Design review of a minibinder against a Poribacteria phytanoyl-CoA dioxygenase family protein

The target is a phytanoyl-CoA dioxygenase family protein from a Poribacteria bacterium, possibly a single domain of it, and the binder has 68 residues.

Target sequence: MEPAEMPYCTAWHRDWRDNIHGLNLAHWDQGLLDINLFNQINCALYNDSCTWVVPGSHLRHDLRSEAERFPDRPISGPNFGERTAEEREYICLEYCRSMPSAVPLYLEAGDFALYRNTLWHMGNYVPYSMRATLHDSAMTPEFKEWSQQAQQEASQRQKDGLIMDNPNANRF

Starting binder sequence: MELKIKINKEPLKEHMNEKDARKVVKRMEENIKKLGKFEREIAREVLKTFVEFLKEELGIEIEIEKED

This is the structural model for those sequences.
Amino acid sequence: MEPAEMPYCTAWHRDWRDNIHGLNLAHWDQGLLDINLFNQINCALYNDSCTWVVPGSHLRHDLRSEAERFPDRPISGPNFGERTAEEREYICLEYCRSMPSAVPLYLEAGDFALYRNTLWHMGNYVPYSMRATLHDSAMTPEFKEWSQQAQQEASQRQKDGLIMDNPNANRF
Amino acid sequence: MELKIKINKEPLKEHMNEKDARKVVKRMEENIKKLGKFEREIAREVLKTFVEFLKEELGIEIEIEKED
């Protein structure tokens, strides 16, 4: 996705909450404030403003305005259809700005952003800006245990029909 | 603790030159000195991954300070 051929952005999301299909939210809630459990590091290799965040949102659950704007499962980004590059870039920027209190992170090449990836965040990318990052999350023993339990339960919930199935995917 | 650092190789192969790479590494080293122990450990693995990439893919050798 980086660099993209066309302007593109991800959906606003909180990691591990909004990208585990079938997740029991109690698992995410118990770890919300724990950096040993949830973390991410990005290092910019070029000057970069592609990451947008809501400062402080890692310290709390969703505000009503956030929950009303961006539902919990799975959040989809903008639909671009057959739009031109200029139209897509505009749509992406408006999407970024639609989150209350959202700001881009301005990073110089060689800067790190280390954060709890449970904060609201997203990426906004354009093809004309050079971008490369080094990124990962630390895989602590606490995270491995949490992830195993949370994903096993999410899988069981899907099998038990607690999460929406696509009844047409396998009809034929 | 395990780290699997992801790097976007295509833009770097086409556009990263030695002068800029050295500036980036120097700034990374300066920034790492400001971090606490947990963050510093993570950031040093990021730095090592970048330096290894520079050597292996671009033939750029940069010495980094050995920590502690």

The target's site centers on strands bearing Ile41, Cys43, Phe112, Leu114 and Leu134, bordered by loops and the acidic Glu108, Asp111 and Asp136. The binder lays its N-terminal segment alongside target residues 134 to 139 and covers the neighboring surface with three helices.

Every structure and binding outcome here is computed, and none has been measured. Each mutant is compared with the baseline, the best design so far, and its edits carry forward only if it improves on that design. Edited positions belong to the binder, and the residues they contact belong to the target.

For the Ile5Lys/Arg27His mutant, predicted affinity falls relative to the starting design. Lys5 gives up isoleucine's packing against Leu134 and only grazes His135. In helix 2, His27 hydrogen-bonds to Asp111 but lacks arginine's salt bridges to Glu108 and Asp111. Either loss could be responsible.

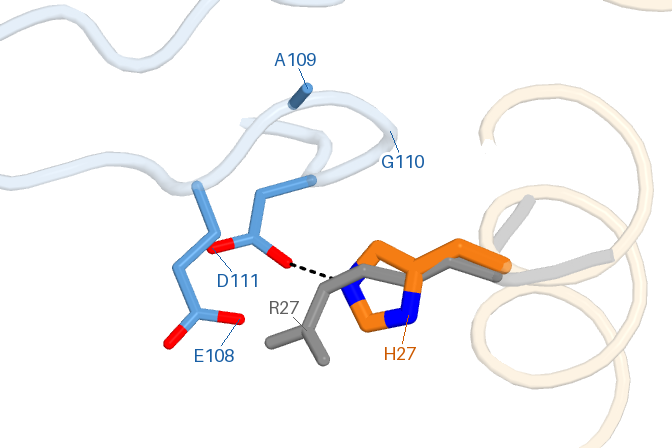
Arg27His beside target Glu108, Gly110 and Asp111, with the old side chain gray, the new one orange and target residues blue. Each close-up shows one of several predicted models, with close polar atoms joined by dashes; the text follows the consensus of the predictions, so the two can differ.

According to the prediction, Lys6Phe/Met16Leu makes the binder worse at holding the target. Phe6 keeps lysine's backbone hydrogen bond and packing with His135, while position 16, in a loop, remains marginal near Tyr46. These contacts do not explain the decline.

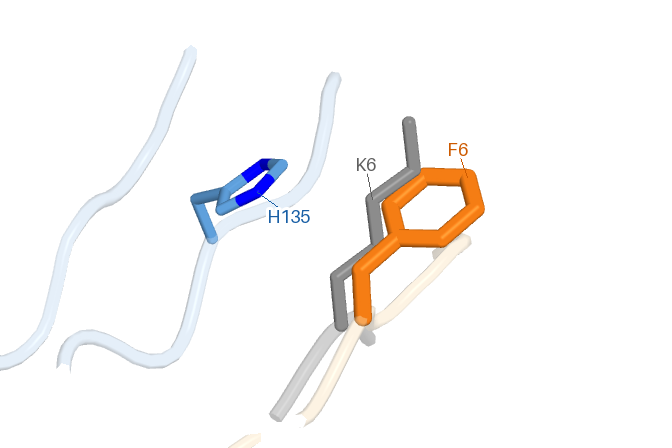
Lys6Phe beside target His135.

Calculations indicate that Glu2Tyr disfavors complex formation. Near the binder's N-terminus, tyrosine retains the backbone hydrogen bond with Met139 and adds packing against it. The added contact brings no net gain, for reasons that are unclear.

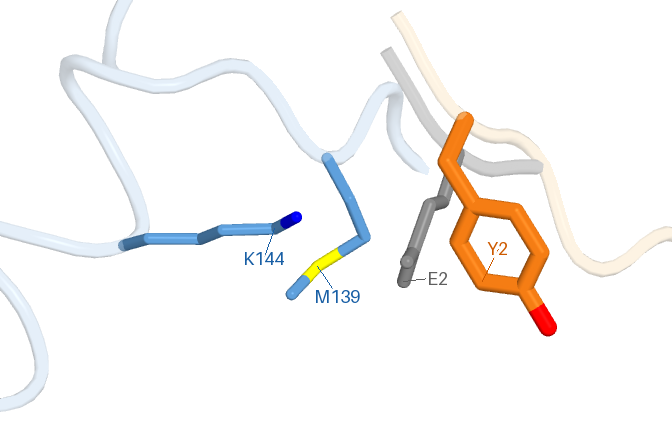
Glu2Tyr with target Met139 and Lys144.

Arg27Phe/Ala43Val is expected to weaken the complex greatly. The binder can no longer be placed reliably, so its new contacts are unknown. Phenylalanine cannot replace arginine's salt bridges, and branched valine may crowd Phe112 where alanine fits from helix 3, but both explanations are inferences.

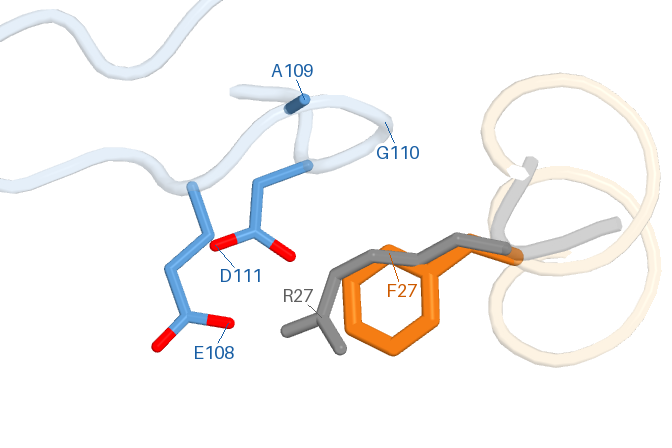
Arg27Phe and target residues Glu108 through Asp111.

The computed effect of Met16Asp/Ala43Gly on binding is strongly unfavorable. Asp16 loses methionine's faint contact with Leu45 and Tyr46, and Gly43 only brushes Ile41 and Phe112. The binder's N-terminal segment also loses backbone bonds to Met139 and His135. Removing alanine's methyl group may loosen both the packing and the helix, though the aspartate could contribute.

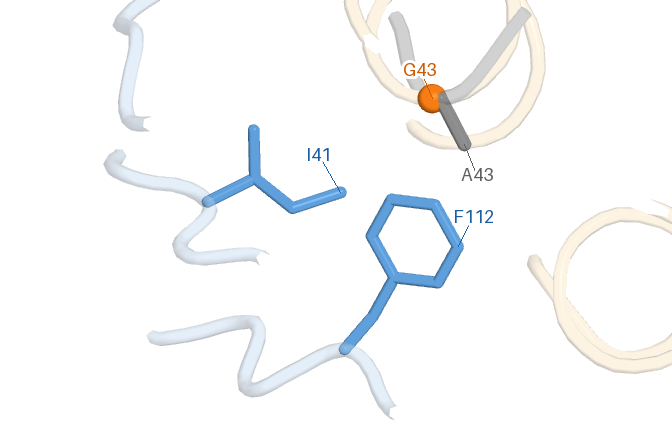
Ala43Gly near target Ile41 and Phe112.

Carrying Val46Leu/Phe50Tyr, the modelled complex appears more stable, and this mutant becomes the baseline. Both edits lie in helix 3. Leu46 keeps valine's contacts with Ile41 and Leu134 and reaches His135, while Tyr50 covers Leu45 and Leu134 as phenylalanine does. The longer leucine may fill this hydrophobic surface better, but neither edit is tested alone. The gain comes despite lost contacts at binder positions 2 to 4.

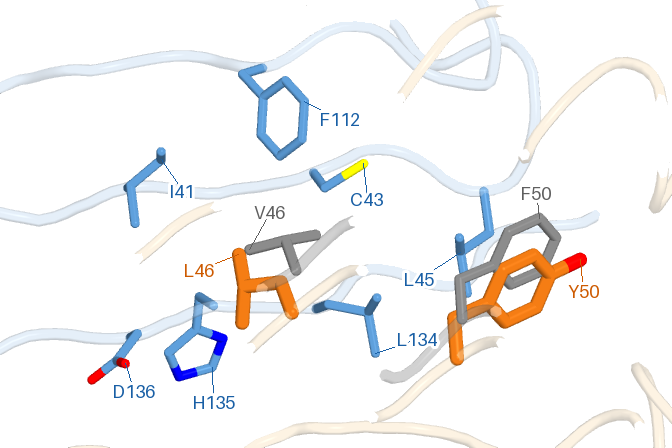
Val46Leu/Phe50Tyr among target Ile41, Leu45, Phe112, Leu134 and His135.

With Leu3His, predicted affinity rises, and the edit joins the baseline. Leucine at this N-terminal position packs against His135, whereas histidine both packs against Asp136 and hydrogen-bonds to it. A polar ring plausibly suits that carboxylate better than a hydrocarbon does. Nearby, binder Glu2 gains a salt bridge with Lys144, and binder Lys6 recovers its backbone bond with His135.

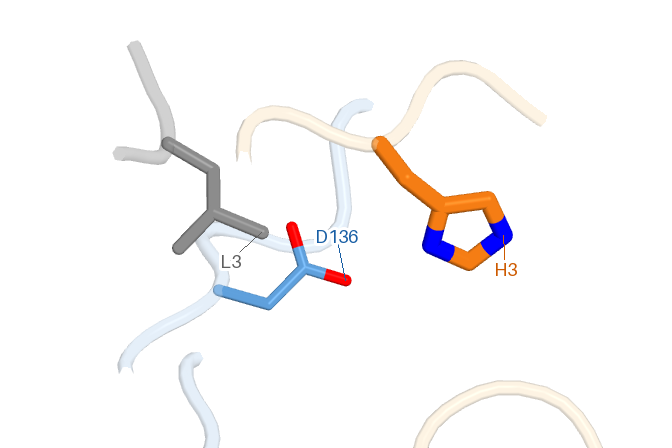
Leu3His beside target Asp136, with the old binder laid onto the new pose.

Lys4Arg is predicted to make the binder no better or worse at holding the target, so lysine stays. Both residues hydrogen-bond to Asp136 through the backbone, which probably leaves little for a swap between positive side chains to change.

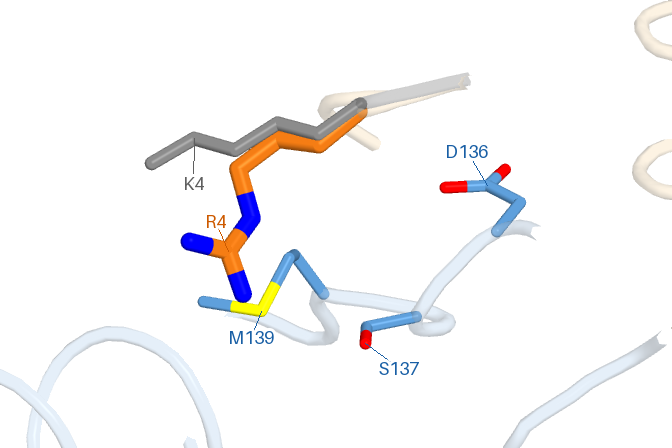
Lys4Arg near target Asp136, Ser137 and Met139.

In the calculations, Ile5Pro/Ile32Phe disfavors complex formation. Pro5 still rests against Asp136, but in helix 2 Phe32 scarcely meets Phe112, which isoleucine packs against. The salt bridge from binder Glu2 to Lys144 also disappears. Proline may distort the N-terminal segment, or the aromatic ring may fit poorly.

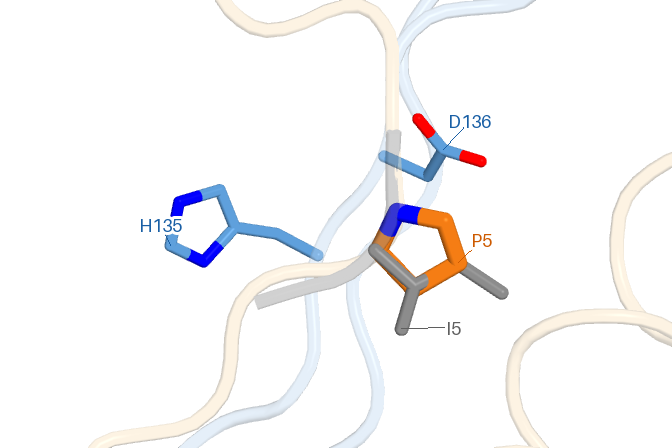
Ile5Pro beside target His135 and Asp136.

Lys4Gly/Leu46Val is expected to weaken the complex. Gly4 keeps the backbone bond to Asp136, and Val46 touches Ile41, Phe112 and Leu134 just as leucine does. Binder His3, however, loses its hold on Asp136. Glycine's flexibility may unsettle that neighbor, and valine may fill its space less completely.

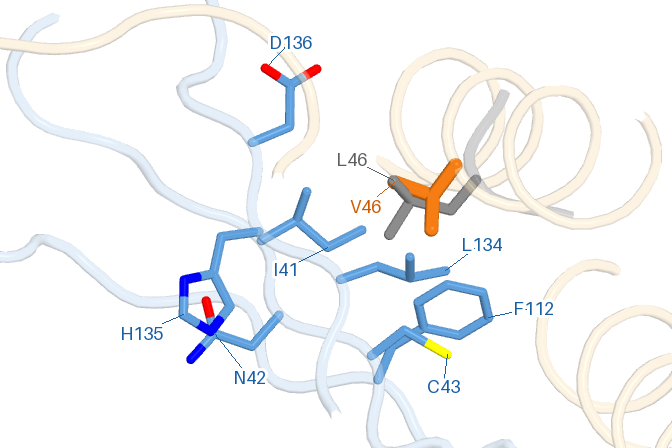
Leu46Val among target Ile41, Phe112 and Leu134.

The predicted effect of Glu2Lys/Asn8Asp on binding is favorable, and both edits enter the baseline. Lys2 makes no lasting contact, giving up glutamate's links to Met139 and Lys144. Asp8, just before helix 1, keeps asparagine's packing on Ala132 and hydrogen bonds to Thr133, and adds a backbone-to-backbone bond with Thr133. Firmer pairing along this strand is a plausible cause, although the two edits cannot be separated.

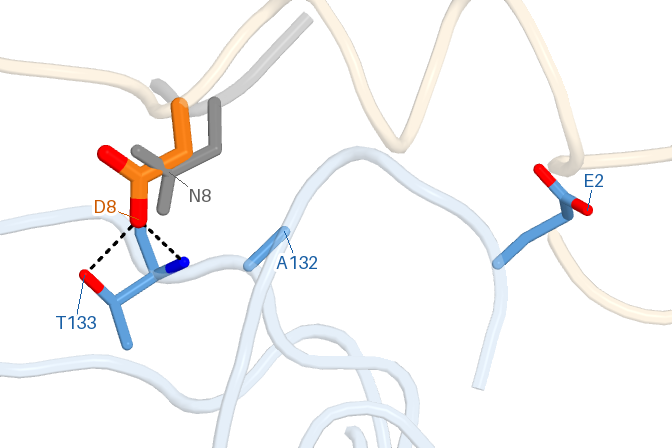
Asn8Asp with target Glu2, Ala132 and Thr133.

With Pro11Glu/Met28Tyr, the modelled complex appears far less stable than the baseline. In helix 1, Glu11 loses proline's light contacts with Tyr46, Arg131 and Ala132. In helix 2, Tyr28 still meets Cys43 and Phe112 and forms a backbone bond with Gly110, but the binder shifts and its Lys6 loses the bond to His135. A rigid ring may fit poorly where flexible methionine settles, though losing proline could also matter.

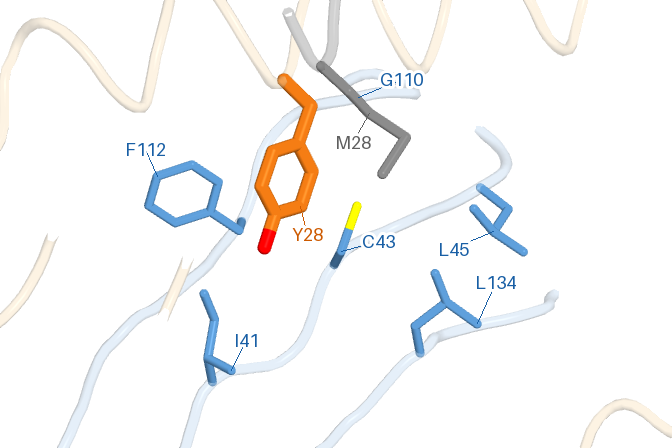
Met28Tyr among target Cys43, Gly110 and Phe112.

For Ile7Leu/Leu46Val, predicted affinity falls. In the N-terminal segment, Leu7 keeps Leu134 but no longer reaches Leu45, and Val46 loses Ile41. Binder Asp8 also sheds its bonds to the Thr133 backbone. Both edits conserve hydrophobicity, which suggests that shape and reach matter here.

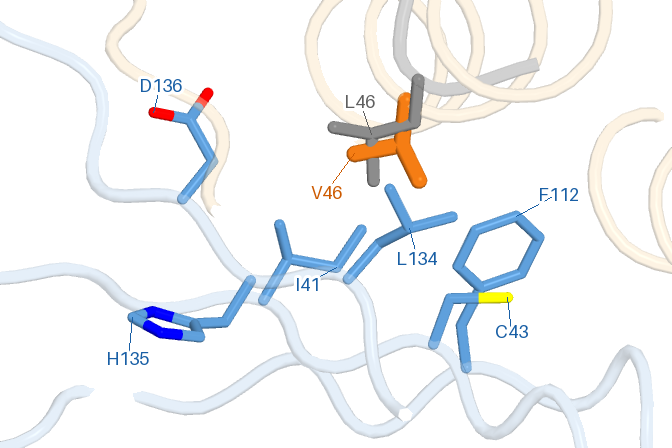
Leu46Val near target Ile41, Phe112 and Leu134.

The prediction has Leu46Glu/Tyr50Met making the binder worse at holding the target. Glu46 loses Phe112 and brings a negative charge onto a hydrophobic surface, close to Asp136. Met50 adds Cys43 and Leu134 to tyrosine's contact with Leu45, and the binder shifts. Charge repulsion and the cost of stripping water from glutamate are likely contributors.

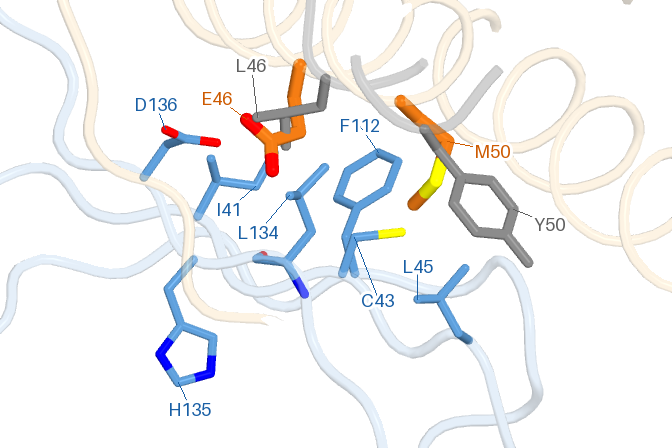
Leu46Glu/Tyr50Met with target Cys43, Leu45, Leu134 and Asp136.

Calculations indicate that Ile5Ser disfavors complex formation. Serine exchanges isoleucine's packing against Leu134 and Asp136 for a hydrogen bond to Asp136, and binder Asp8 loses its backbone pairing with Thr133. As a lone edit, it suggests that hydrophobic bulk at position 5 is worth more than a small polar contact.

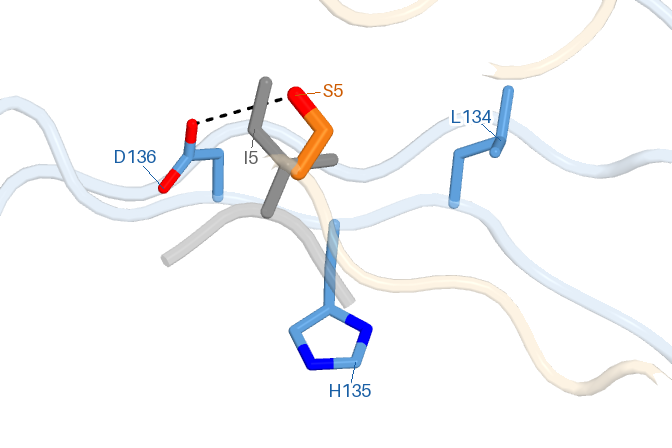
Ile5Ser beside target Leu134, His135 and Asp136.

His3Tyr/His15Ile is expected to weaken the complex greatly. Tyr3 packs along Asp136, Ser137 and Ala138 but lacks histidine's hydrogen bonds to Asp136 and the Ala138 backbone. In helix 1, position 15 trades Met130 for Tyr46. The lost bonds fit the earlier benefit of His3, although Ile15 may share the blame.

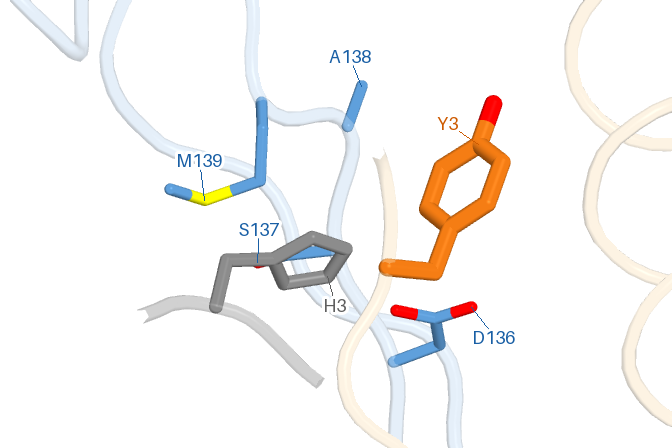
His3Tyr along target Asp136 through Met139, with the old binder laid onto the new pose.

The computed effect of Leu12Tyr/Arg27Gln on binding is unfavorable. Tyr12, in helix 1, keeps Tyr46 and Ala132 but loses Leu45. Neutral Gln27 packs only against Gly110, with neither of arginine's salt bridges. Binder Lys4 gains a salt bridge to Asp136, apparently too little to compensate.

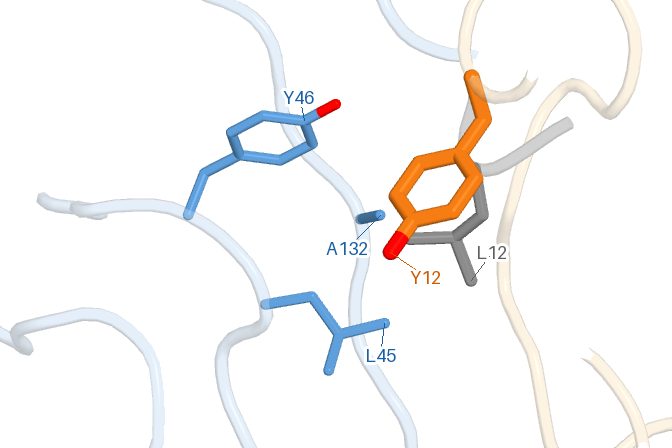
Leu12Tyr among target Leu45, Tyr46 and Ala132.

Carrying Pro11Met/Leu46Met, the modelled complex appears about as stable as the baseline, so neither edit is kept. Met11 packs against Pro3, Tyr46 and Met130, where proline makes only glancing contacts. Met46 retains leucine's partners and adds Asn42 and His135. Losses elsewhere, including binder Ile7 against Leu45, may offset these additions.

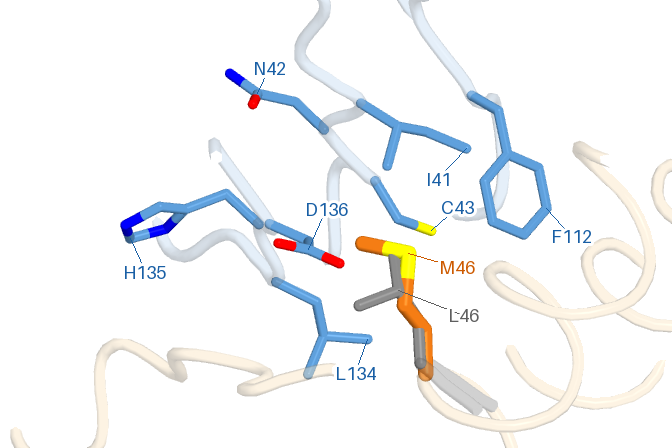
Leu46Met among target Ile41, Asn42, Phe112, Leu134 and His135.

The best design overall carries Glu2Lys/Leu3His/Asn8Asp/Val46Leu/Phe50Tyr. It is predicted to bind far better than the starting design, and its interface is modelled with confidence.

Final binder sequence: MKHKIKIDKEPLKEHMNEKDARKVVKRMEENIKKLGKFEREIARELLKTYVEFLKEELGIEIEIEKED

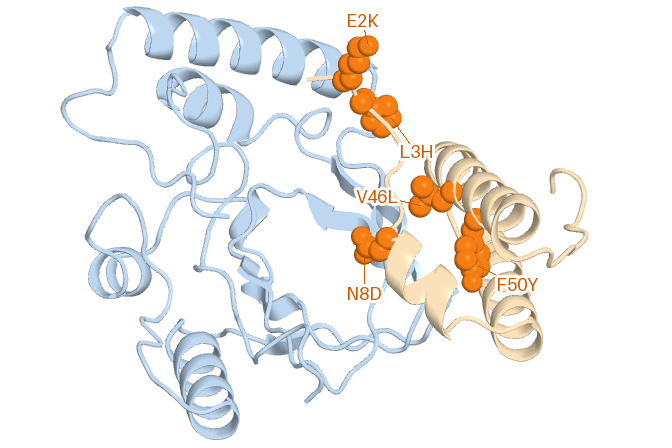
The whole final complex, with the target pale blue, the binder pale orange and side chains that differ from the start as orange spheres.

The predictions favor a binder whose N-terminal segment pairs with the target's strand at Thr133 and His135, through binder Asp8 and Lys6. The clearest side-chain preferences, each from a lone edit, are histidine at binder position 3 to hydrogen-bond with target Asp136, and hydrophobic isoleucine at position 5 against target Leu134. Binder Ile7 and Leu12 extend that packing to target Leu45.

The remaining preferences rest on paired edits and are less certain. Over target Ile41, Phe112 and Leu134, the predictions favor leucine at binder position 46, with methionine apparently tolerated and Tyr50 alongside. They favor keeping binder Met28, Ile32 and a small Ala43 around target Phe112, and a positive Arg27 facing target Glu108 and Asp111. They argue against an acid or the shorter valine at binder position 46, aromatic rings at 28 or 32, and edits that loosen the strand pairing, even when new contacts appear elsewhere.